Substitutions in an antibody Fv designed against a bacterial 1,4-alpha-glucan branching enzyme

Target, 1,4-alpha-glucan branching enzyme (residues unprefixed): MATKTKHTSQTTTDHEEIRKWAEERGAKPACVRGTGAKHDVGMLRLDFPGYTGEDKLEPISWEDWFEKFDERKLALVYQEQTADGEKSNFNKLISRED

Starting Fv (heavy chain H:, light chain L:, each numbered sequentially): VH: DVQLQESGPSLVKPSQTLSLTCSVTGDSSRVLYISWIRKFPGNRLEYMGYVFKIGHTNYNPSLKSRISITRDTSKNQYYLDLNSVTTEDTATYYCANIARGYWGQGTLVTVSA VL: DIVLTQSPATLSVTPGNSVSLSCRASQSIDKLLHWYQQKSHESPRLLIKYANRRLSGIPSRFRGRGRGTRFRLSINSVETEDFGMYFCQQAEQLPYTFGGGTKLEIK

Backbone model:
Amino acid sequence: MATKTKHTSQTTTDHEEIRKWAEERGAKPACVRGTGAKHDVGMLRLDFPGYTGEDKLEPISWEDWFEKFDERKLALVYQEQTADGEKSNFNKLISRED
Amino acid sequence: DVQLQESGPSLVKPSQTLSLTCSVTGDSSRVLYISWIRKFPGNRLEYMGYVFKIGHTNYNPSLKSRISITRDTSKNQYYLDLNSVTTEDTATYYCANIARGYWGQGTLVTVSA
Amino acid sequence: DIVLTQSPATLSVTPGNSVSLSCRASQSIDKLLHWYQQKSHESPRLLIKYANRRLSGIPSRFRGRGRGTRFRLSINSVETEDFGMYFCQQAEQLPYTFGGGTKLEIK
Repeated sequence: MATKTKHTSQTTTDHEEIRKWAEERGAKPACVRGTGAKHDVGMLRLDFPGYTGEDKLEPISWEDWFEKFDERKLALVYQEQTADGEKSNFNKLISRED
Repeated sequence: DVQLQESGPSLVKPSQTLSLTCSVTGDSSRVLYISWIRKFPGNRLEYMGYVFKIGHTNYNPSLKSRISITRDTSKNQYYLDLNSVTTEDTATYYCANIARGYWGQGTLVTVSA
Repeated sequence: DIVLTQSPATLSVTPGNSVSLSCRASQSIDKLLHWYQQKSHESPRLLIKYANRRLSGIPSRFRGRGRGTRFRLSINSVETEDFGMYFCQQAEQLPYTFGGGTKLEIK
């Protein structure tokens, strides 16, 4: 296990991996208010404690979050740790087909 | 339109495995996952778990040692296996896509010696 | 697990009158509460998602409100087809849980 001292990004489509990673950091599944429809949730976000972004977020269920995640063929890029070894909140939704 | 329908035996003996099938017909491309819910005598509902079309599952912890939810995407079918049943597992079993509000008709399964 | 307590257990009403059904959660679930109707020998029918989002095809006489731990479903001018069981379901935390139901019956 030499050479594993740097933080690295990981990419996943695994729902349990995403949920566990997010919940360990206090994040909640959410969407951007005003970007959805009656039968469709809006643009997906993970809502971390201390969020100060300009978009207003609405909480949604993990079921709805993952349904849209799979429907849009998304993947999550994330990091376990920062360079300092602290838990990282870095994440990004990308297309599975990029 | 999407239709969900449960099928399987209506009578299962204690200690056996309860096995049910959920068939998805109509516009099945709209169904990305199936949940299993059961309703006990006395109107108590229990969320059992789900499986997504791509294979990811989540199970109610109270059932985790006994439950398996699987699928065959080529057949548009989803399966519930509940091992080691007792009379306490007597219930009406539903398959559903809760996010979209699709539910099957339900099937009563009686567990009796 | 999050416990949902529905009250009253039974609610008798004359058609044309309005009713309000209560669901209380054991901890905050924000707006992540769904309402279902279930008539005898039928599957549950989803009426409202996320406390107040009425689904397509659901009559406007059904209205939901609430946030946190206290939620209500109102039915204005109850019609004969509205009699049956009503359940709330929380979607904040797995495993999802249901309330014990309120039976709406003719007075």

Every structure and binding outcome here was predicted, and nothing was measured.

1. The pair H:F52->H and L:K49->Y was predicted to bind far worse than the starting design, the initial template. In CDR-H2, H:F52 had packed against H15, F66 and E67, while framework residue L:K49 had formed a salt bridge with D64. The variant could not be placed confidently, and either loss might have been responsible.

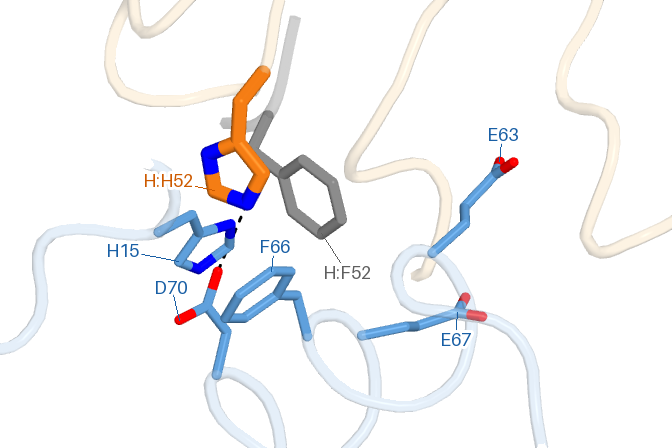
H:F52->H near H15, F66 and E67, with the old side chain gray, the new one orange and target residues blue. Dashes in these pictures mark polar contacts in a single prediction; the text goes by what most predictions agree on, which may be fewer bonds.

2. H:N58->R, in CDR-H2, came out as probably tighter than the template. The asparagine had only grazed E16 and R19, whereas the arginine packed against R19. Guanidinium groups can stack despite their shared charge, which may explain the gain. This variant became the template.

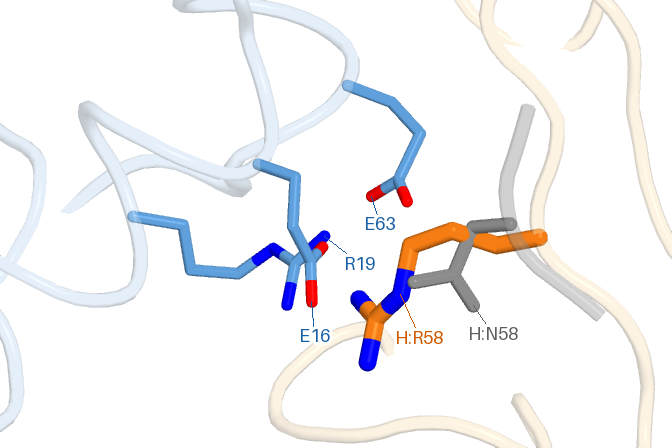
H:N58->R with E16, R19 and E63.

3. For L:K31->D, in CDR-L1, the prediction was a large loss of affinity. The lysine had paired with E58 and rested on P59. No reliable pose emerged for the aspartate, which plausibly turned attraction to E58 into repulsion.

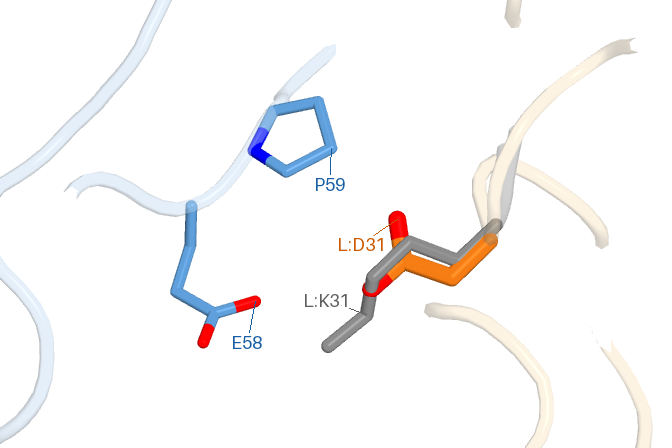
L:K31->D overlaid on the template's pose, beside E58 and P59.

4. When H:I54->E and H:R58->Y were introduced into CDR-H2, modelled binding declined. H:I54 had packed on H15 and D70; the glutamate gained a salt bridge to R96 but sat close to the like-charged D70. The tyrosine kept only a glancing contact with R19. Either substitution could have been costly, and new polar contacts elsewhere did not compensate.

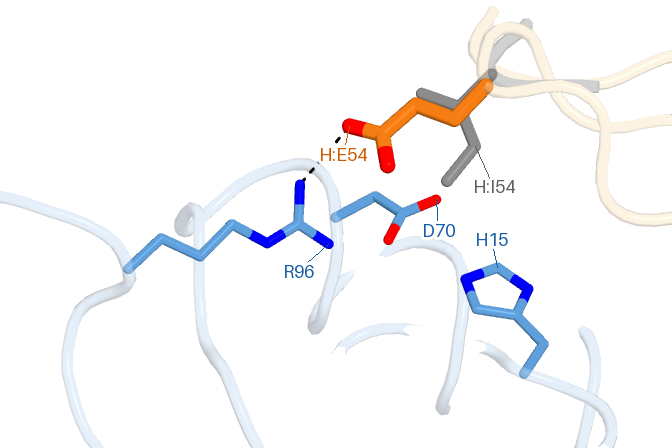
H:I54->E with H15, D70 and R96.

5. With L:Y50->D, in CDR-L2, expected affinity was severely compromised. The tyrosine had packed on I60 and hydrogen-bonded to D64 and to both the side chain and backbone of S61. The variant had no dependable pose. Aspartate presumably lacked the reach for this network and brought negative charge toward D64.

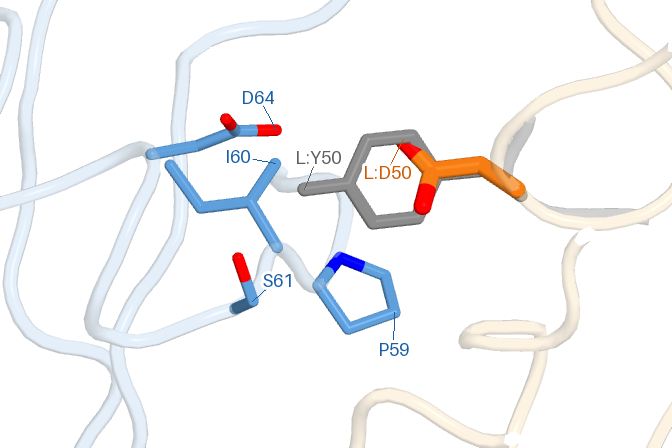
L:Y50->D overlaid on the template's pose, near I60, S61 and D64.

6. Judged against the template, the predicted hold of H:I54->T was neither firmer nor looser. The smaller threonine only brushed H15 and D70, and L:L55 lost its packing on H39. The isoleucine's contacts apparently contributed little, and the template kept H:I54.

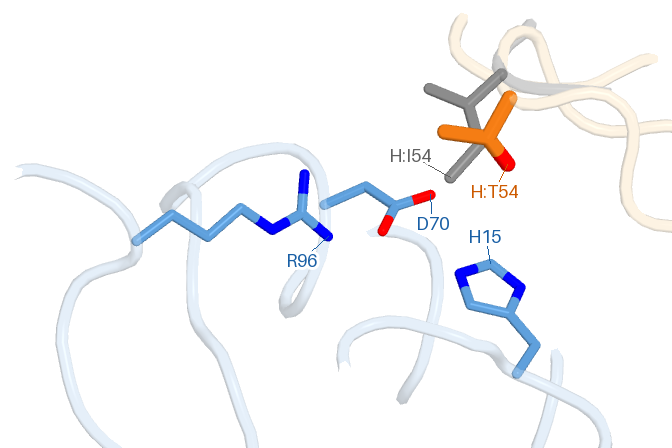
H:I54->T with H15, D70 and R96.

7. H:Y50->M, in CDR-H2, worsened computed binding. Both side chains packed on E63, but the neighboring H:F52 lost contact with E67 in the variant. The rigid ring may have supported H:F52 better than a flexible methionine could.

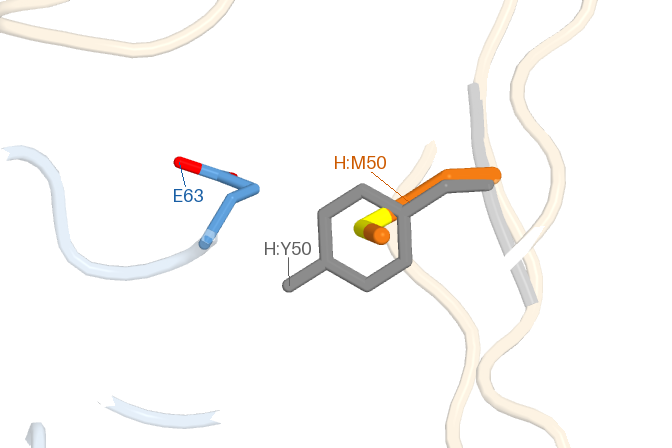
H:Y50->M beside E63.

8. H:F52->Y was probably looser than the template. Phenylalanine had packed on H15, E63, F66 and E67. Tyrosine kept H15 and F66 and hydrogen-bonded to the E63 backbone, but gave up the packing on E63 and E67. Meanwhile, the salt bridge to E58 passed from L:K31 to L:R53. Together with the earlier histidine variant, this suggested a site between target helices that preferred a nonpolar ring.

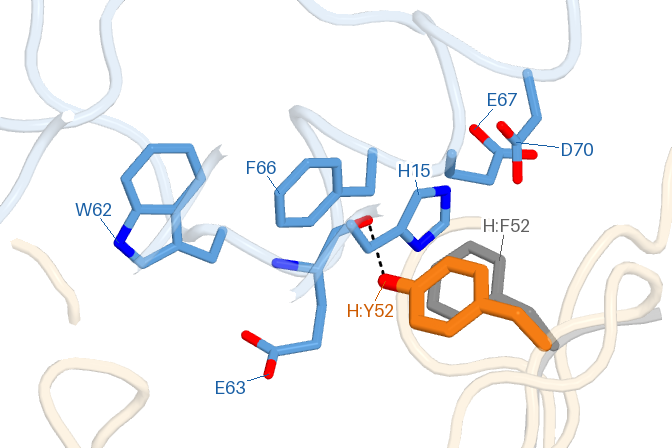
H:F52->Y among H15, E63, F66 and E67.

9. For L:R53->E with L:S56->N, both in CDR-L2, the predicted outcome was a steep drop in affinity, with no trustworthy pose. In the template, L:R53 had merely skimmed A37, K38, D40 and V41, and L:S56 had skimmed K38 and H39. Such light contacts did not explain the drop. Added negative charge near D40 and E58 was a possible cause, but neither substitution was tested alone.

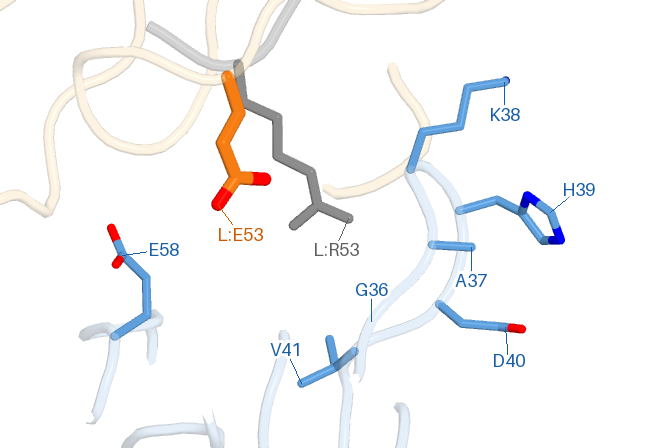
L:R53->E near A37, K38, D40, V41 and E58.

10. When H:R100->Y was introduced into CDR-H3, predicted binding declined. The arginine had formed salt bridges with E67 and E71 and a hydrogen bond to the H39 backbone. Tyrosine only packed on H39 and E67, so bulk seemed a poor replacement for positive charge against this acidic helix.

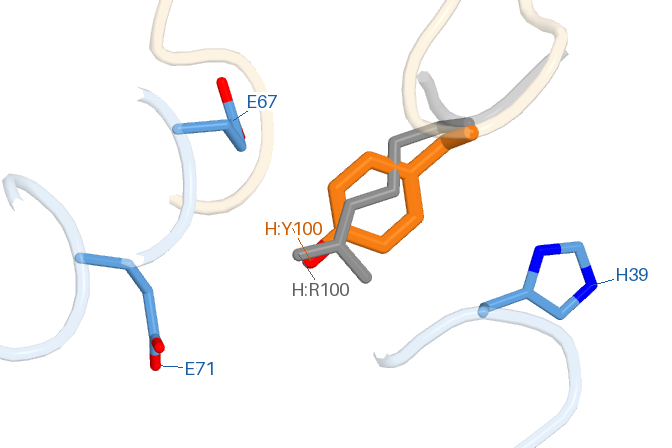
H:R100->Y with H39, E67 and E71.

11. With L:Y50->W, computed affinity fell sharply, and the model found no convincing pose. Tryptophan is aromatic, but it is bulkier and lacks the hydroxyl suited to bonding with S61 and D64. As aspartate had also fared badly, the site appeared to need tyrosine's combination of shape and hydrogen bonding.

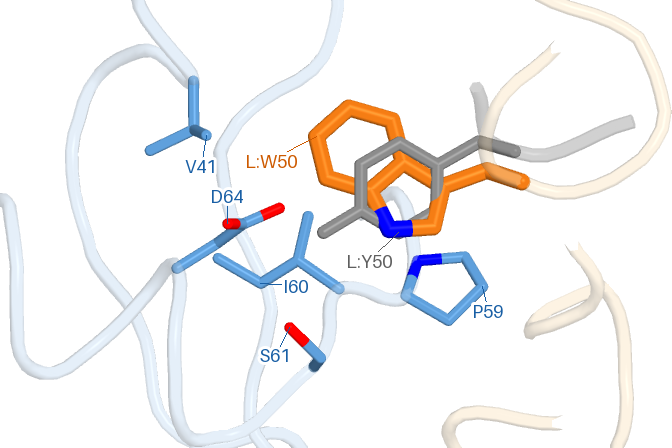
L:Y50->W near I60, S61 and D64.

12. Against the template, the modelled hold of H:R100->G was looser. Glycine made no lasting target contact, giving up the arginine's links to H39, E67 and E71. H:L32 gained a backbone hydrogen bond to E67, while L:L55 slipped off H39. As with tyrosine here, the missing charge was the likely cost.

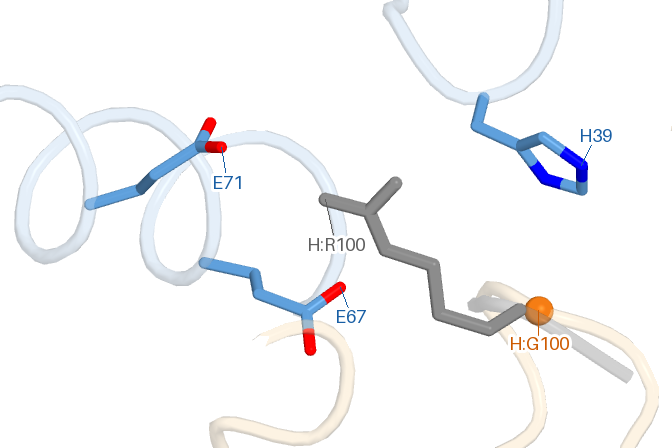
H:R100->G with H39, E67 and E71.

13. H:R58->K was predicted to weaken binding. Lysine gained a salt bridge to E16, but it lost the packing on R19 while remaining near that positive charge. Arginine's advantage therefore probably came from its flat guanidinium group more than from charge alone.

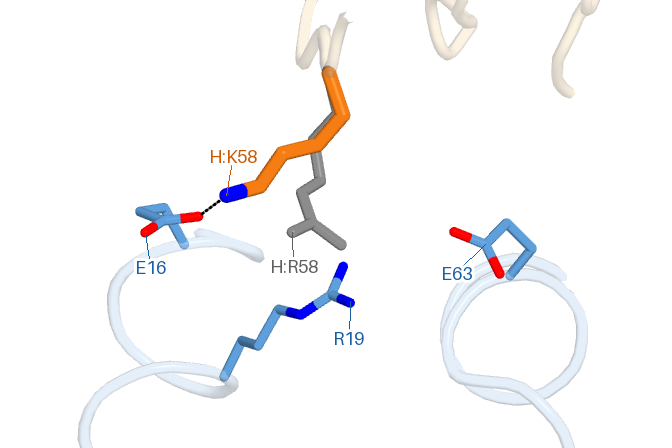
H:R58->K with E16, R19 and E63.

14. H:H56->S, in CDR-H2, was probably tighter than the template. Histidine had packed on D14 and H15, and serine touched only H15, while L:S56 picked up packing on H39. A smaller side chain may have let the Fv settle better, though the contacts gave no clear reason. This variant became the template.

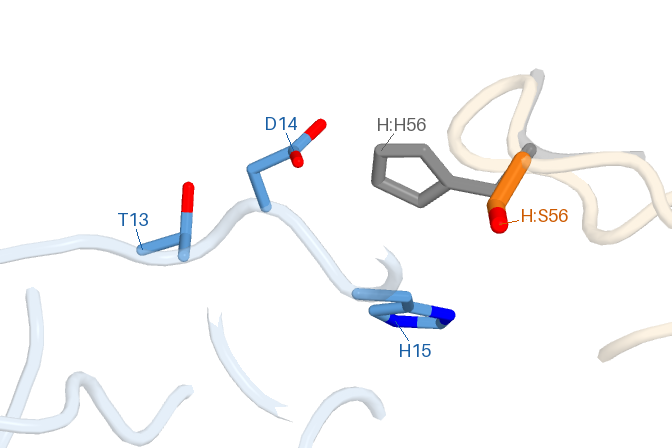
H:H56->S beside T13, D14 and H15.

15. For H:S28->A, in CDR-H1, the prediction was essentially no change in affinity. Neither side chain made steady contact with the target. L:R53 lost its hydrogen bonds to the backbones of A37 and D40 at no apparent cost, and the template was retained.

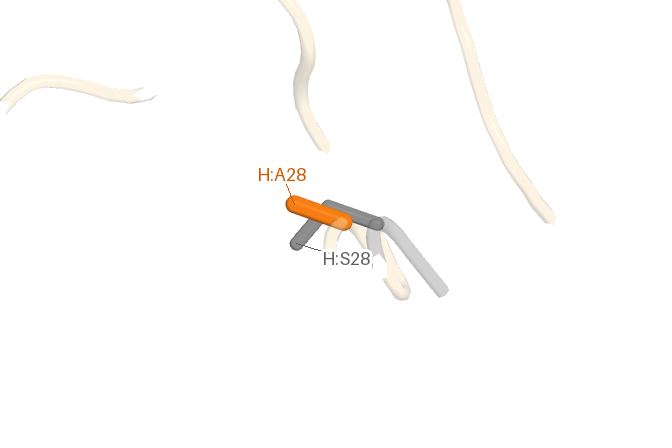
H:S28->A, with no target residue close enough to draw.

16. When H:I54->L was introduced, modelled binding held steady. Packing shifted from H15 with isoleucine to D70 with leucine, and the same L:R53 hydrogen bonds disappeared. Like threonine, leucine suggested a position tolerant of uncharged side chains. The template again kept H:I54.

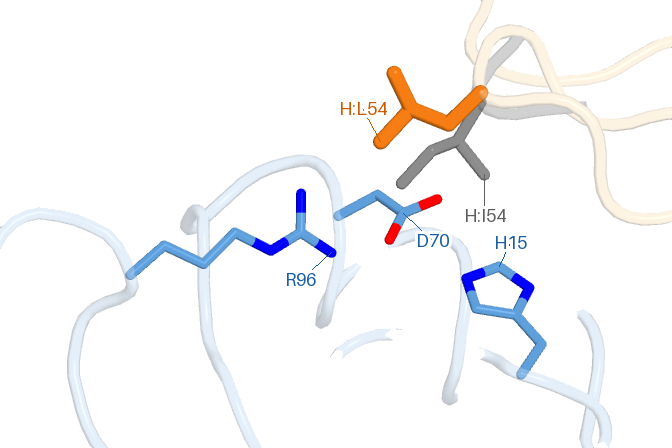
H:I54->L with H15, D70 and R96.

17. With H:A99->S in CDR-H3 and L:K31->I in CDR-L1, expected affinity improved. The alanine had hardly reached D64 and E67, whereas serine hydrogen-bonded to both. L:K31 by then only grazed E58; isoleucine packed on P59, and L:R53 traded its backbone contacts for a salt bridge to E58. H:N97 and the H:L32 backbone also gained hydrogen bonds to E67. A hydroxyl between carboxylates and a nonpolar group against proline both made chemical sense, but their contributions could not be separated. Both were carried forward.

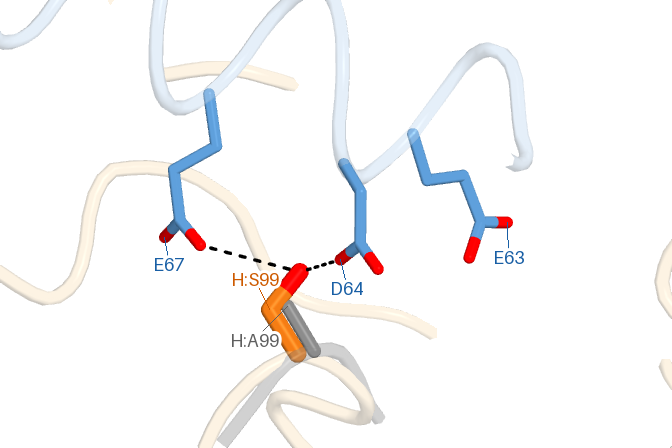
H:A99->S with E63, D64 and E67.

That last variant was the best overall. It combined H:H56->S, H:N58->R, H:A99->S and L:K31->I, had a confidently modelled interface, and was predicted to bind far better than the start.

Final Fv: VH: DVQLQESGPSLVKPSQTLSLTCSVTGDSSRVLYISWIRKFPGNRLEYMGYVFKIGSTRYNPSLKSRISITRDTSKNQYYLDLNSVTTEDTATYYCANISRGYWGQGTLVTVSA VL: DIVLTQSPATLSVTPGNSVSLSCRASQSIDILLHWYQQKSHESPRLLIKYANRRLSGIPSRFRGRGRGTRFRLSINSVETEDFGMYFCQQAEQLPYTFGGGTKLEIK

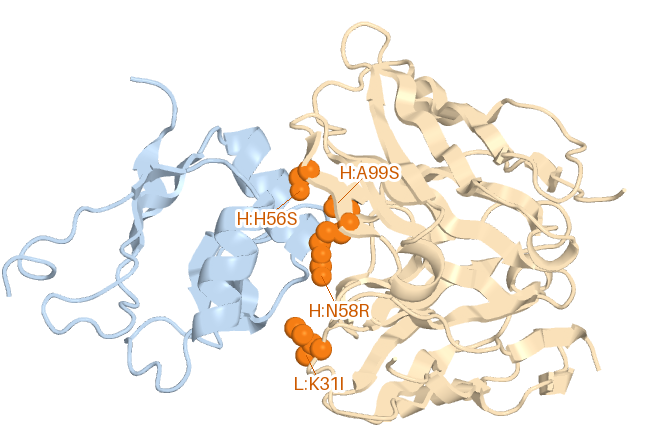
The final complex, with the target pale blue, the Fv pale orange and side chains that differ from the start as orange spheres.

The predictions favored a binder built around the acidic helix from E63 to E71. That meant arginine at H:100 for E71, phenylalanine at H:52 against H15 and F66, tyrosine at H:50 over E63, and tyrosine at L:50 for I60, S61 and D64. The best design also offered D64 and E67 a serine hydroxyl at H:99, kept L:K49 and L:R53 paired with D64 and E58, and covered P59 with isoleucine at L:31, although those residues were assessed only in paired substitutions. Along the H15 to R19 helix, the models preferred a small serine at H:56 and arginine at H:58, while H:54 accepted isoleucine, leucine or threonine.

The predictions argued against adding acidic side chains near E58, D64 or D70, removing the charge at H:100, or swapping the key aromatic residues even for close relatives. A new salt bridge or hydrogen bond was not enough in variants that also lost existing packing.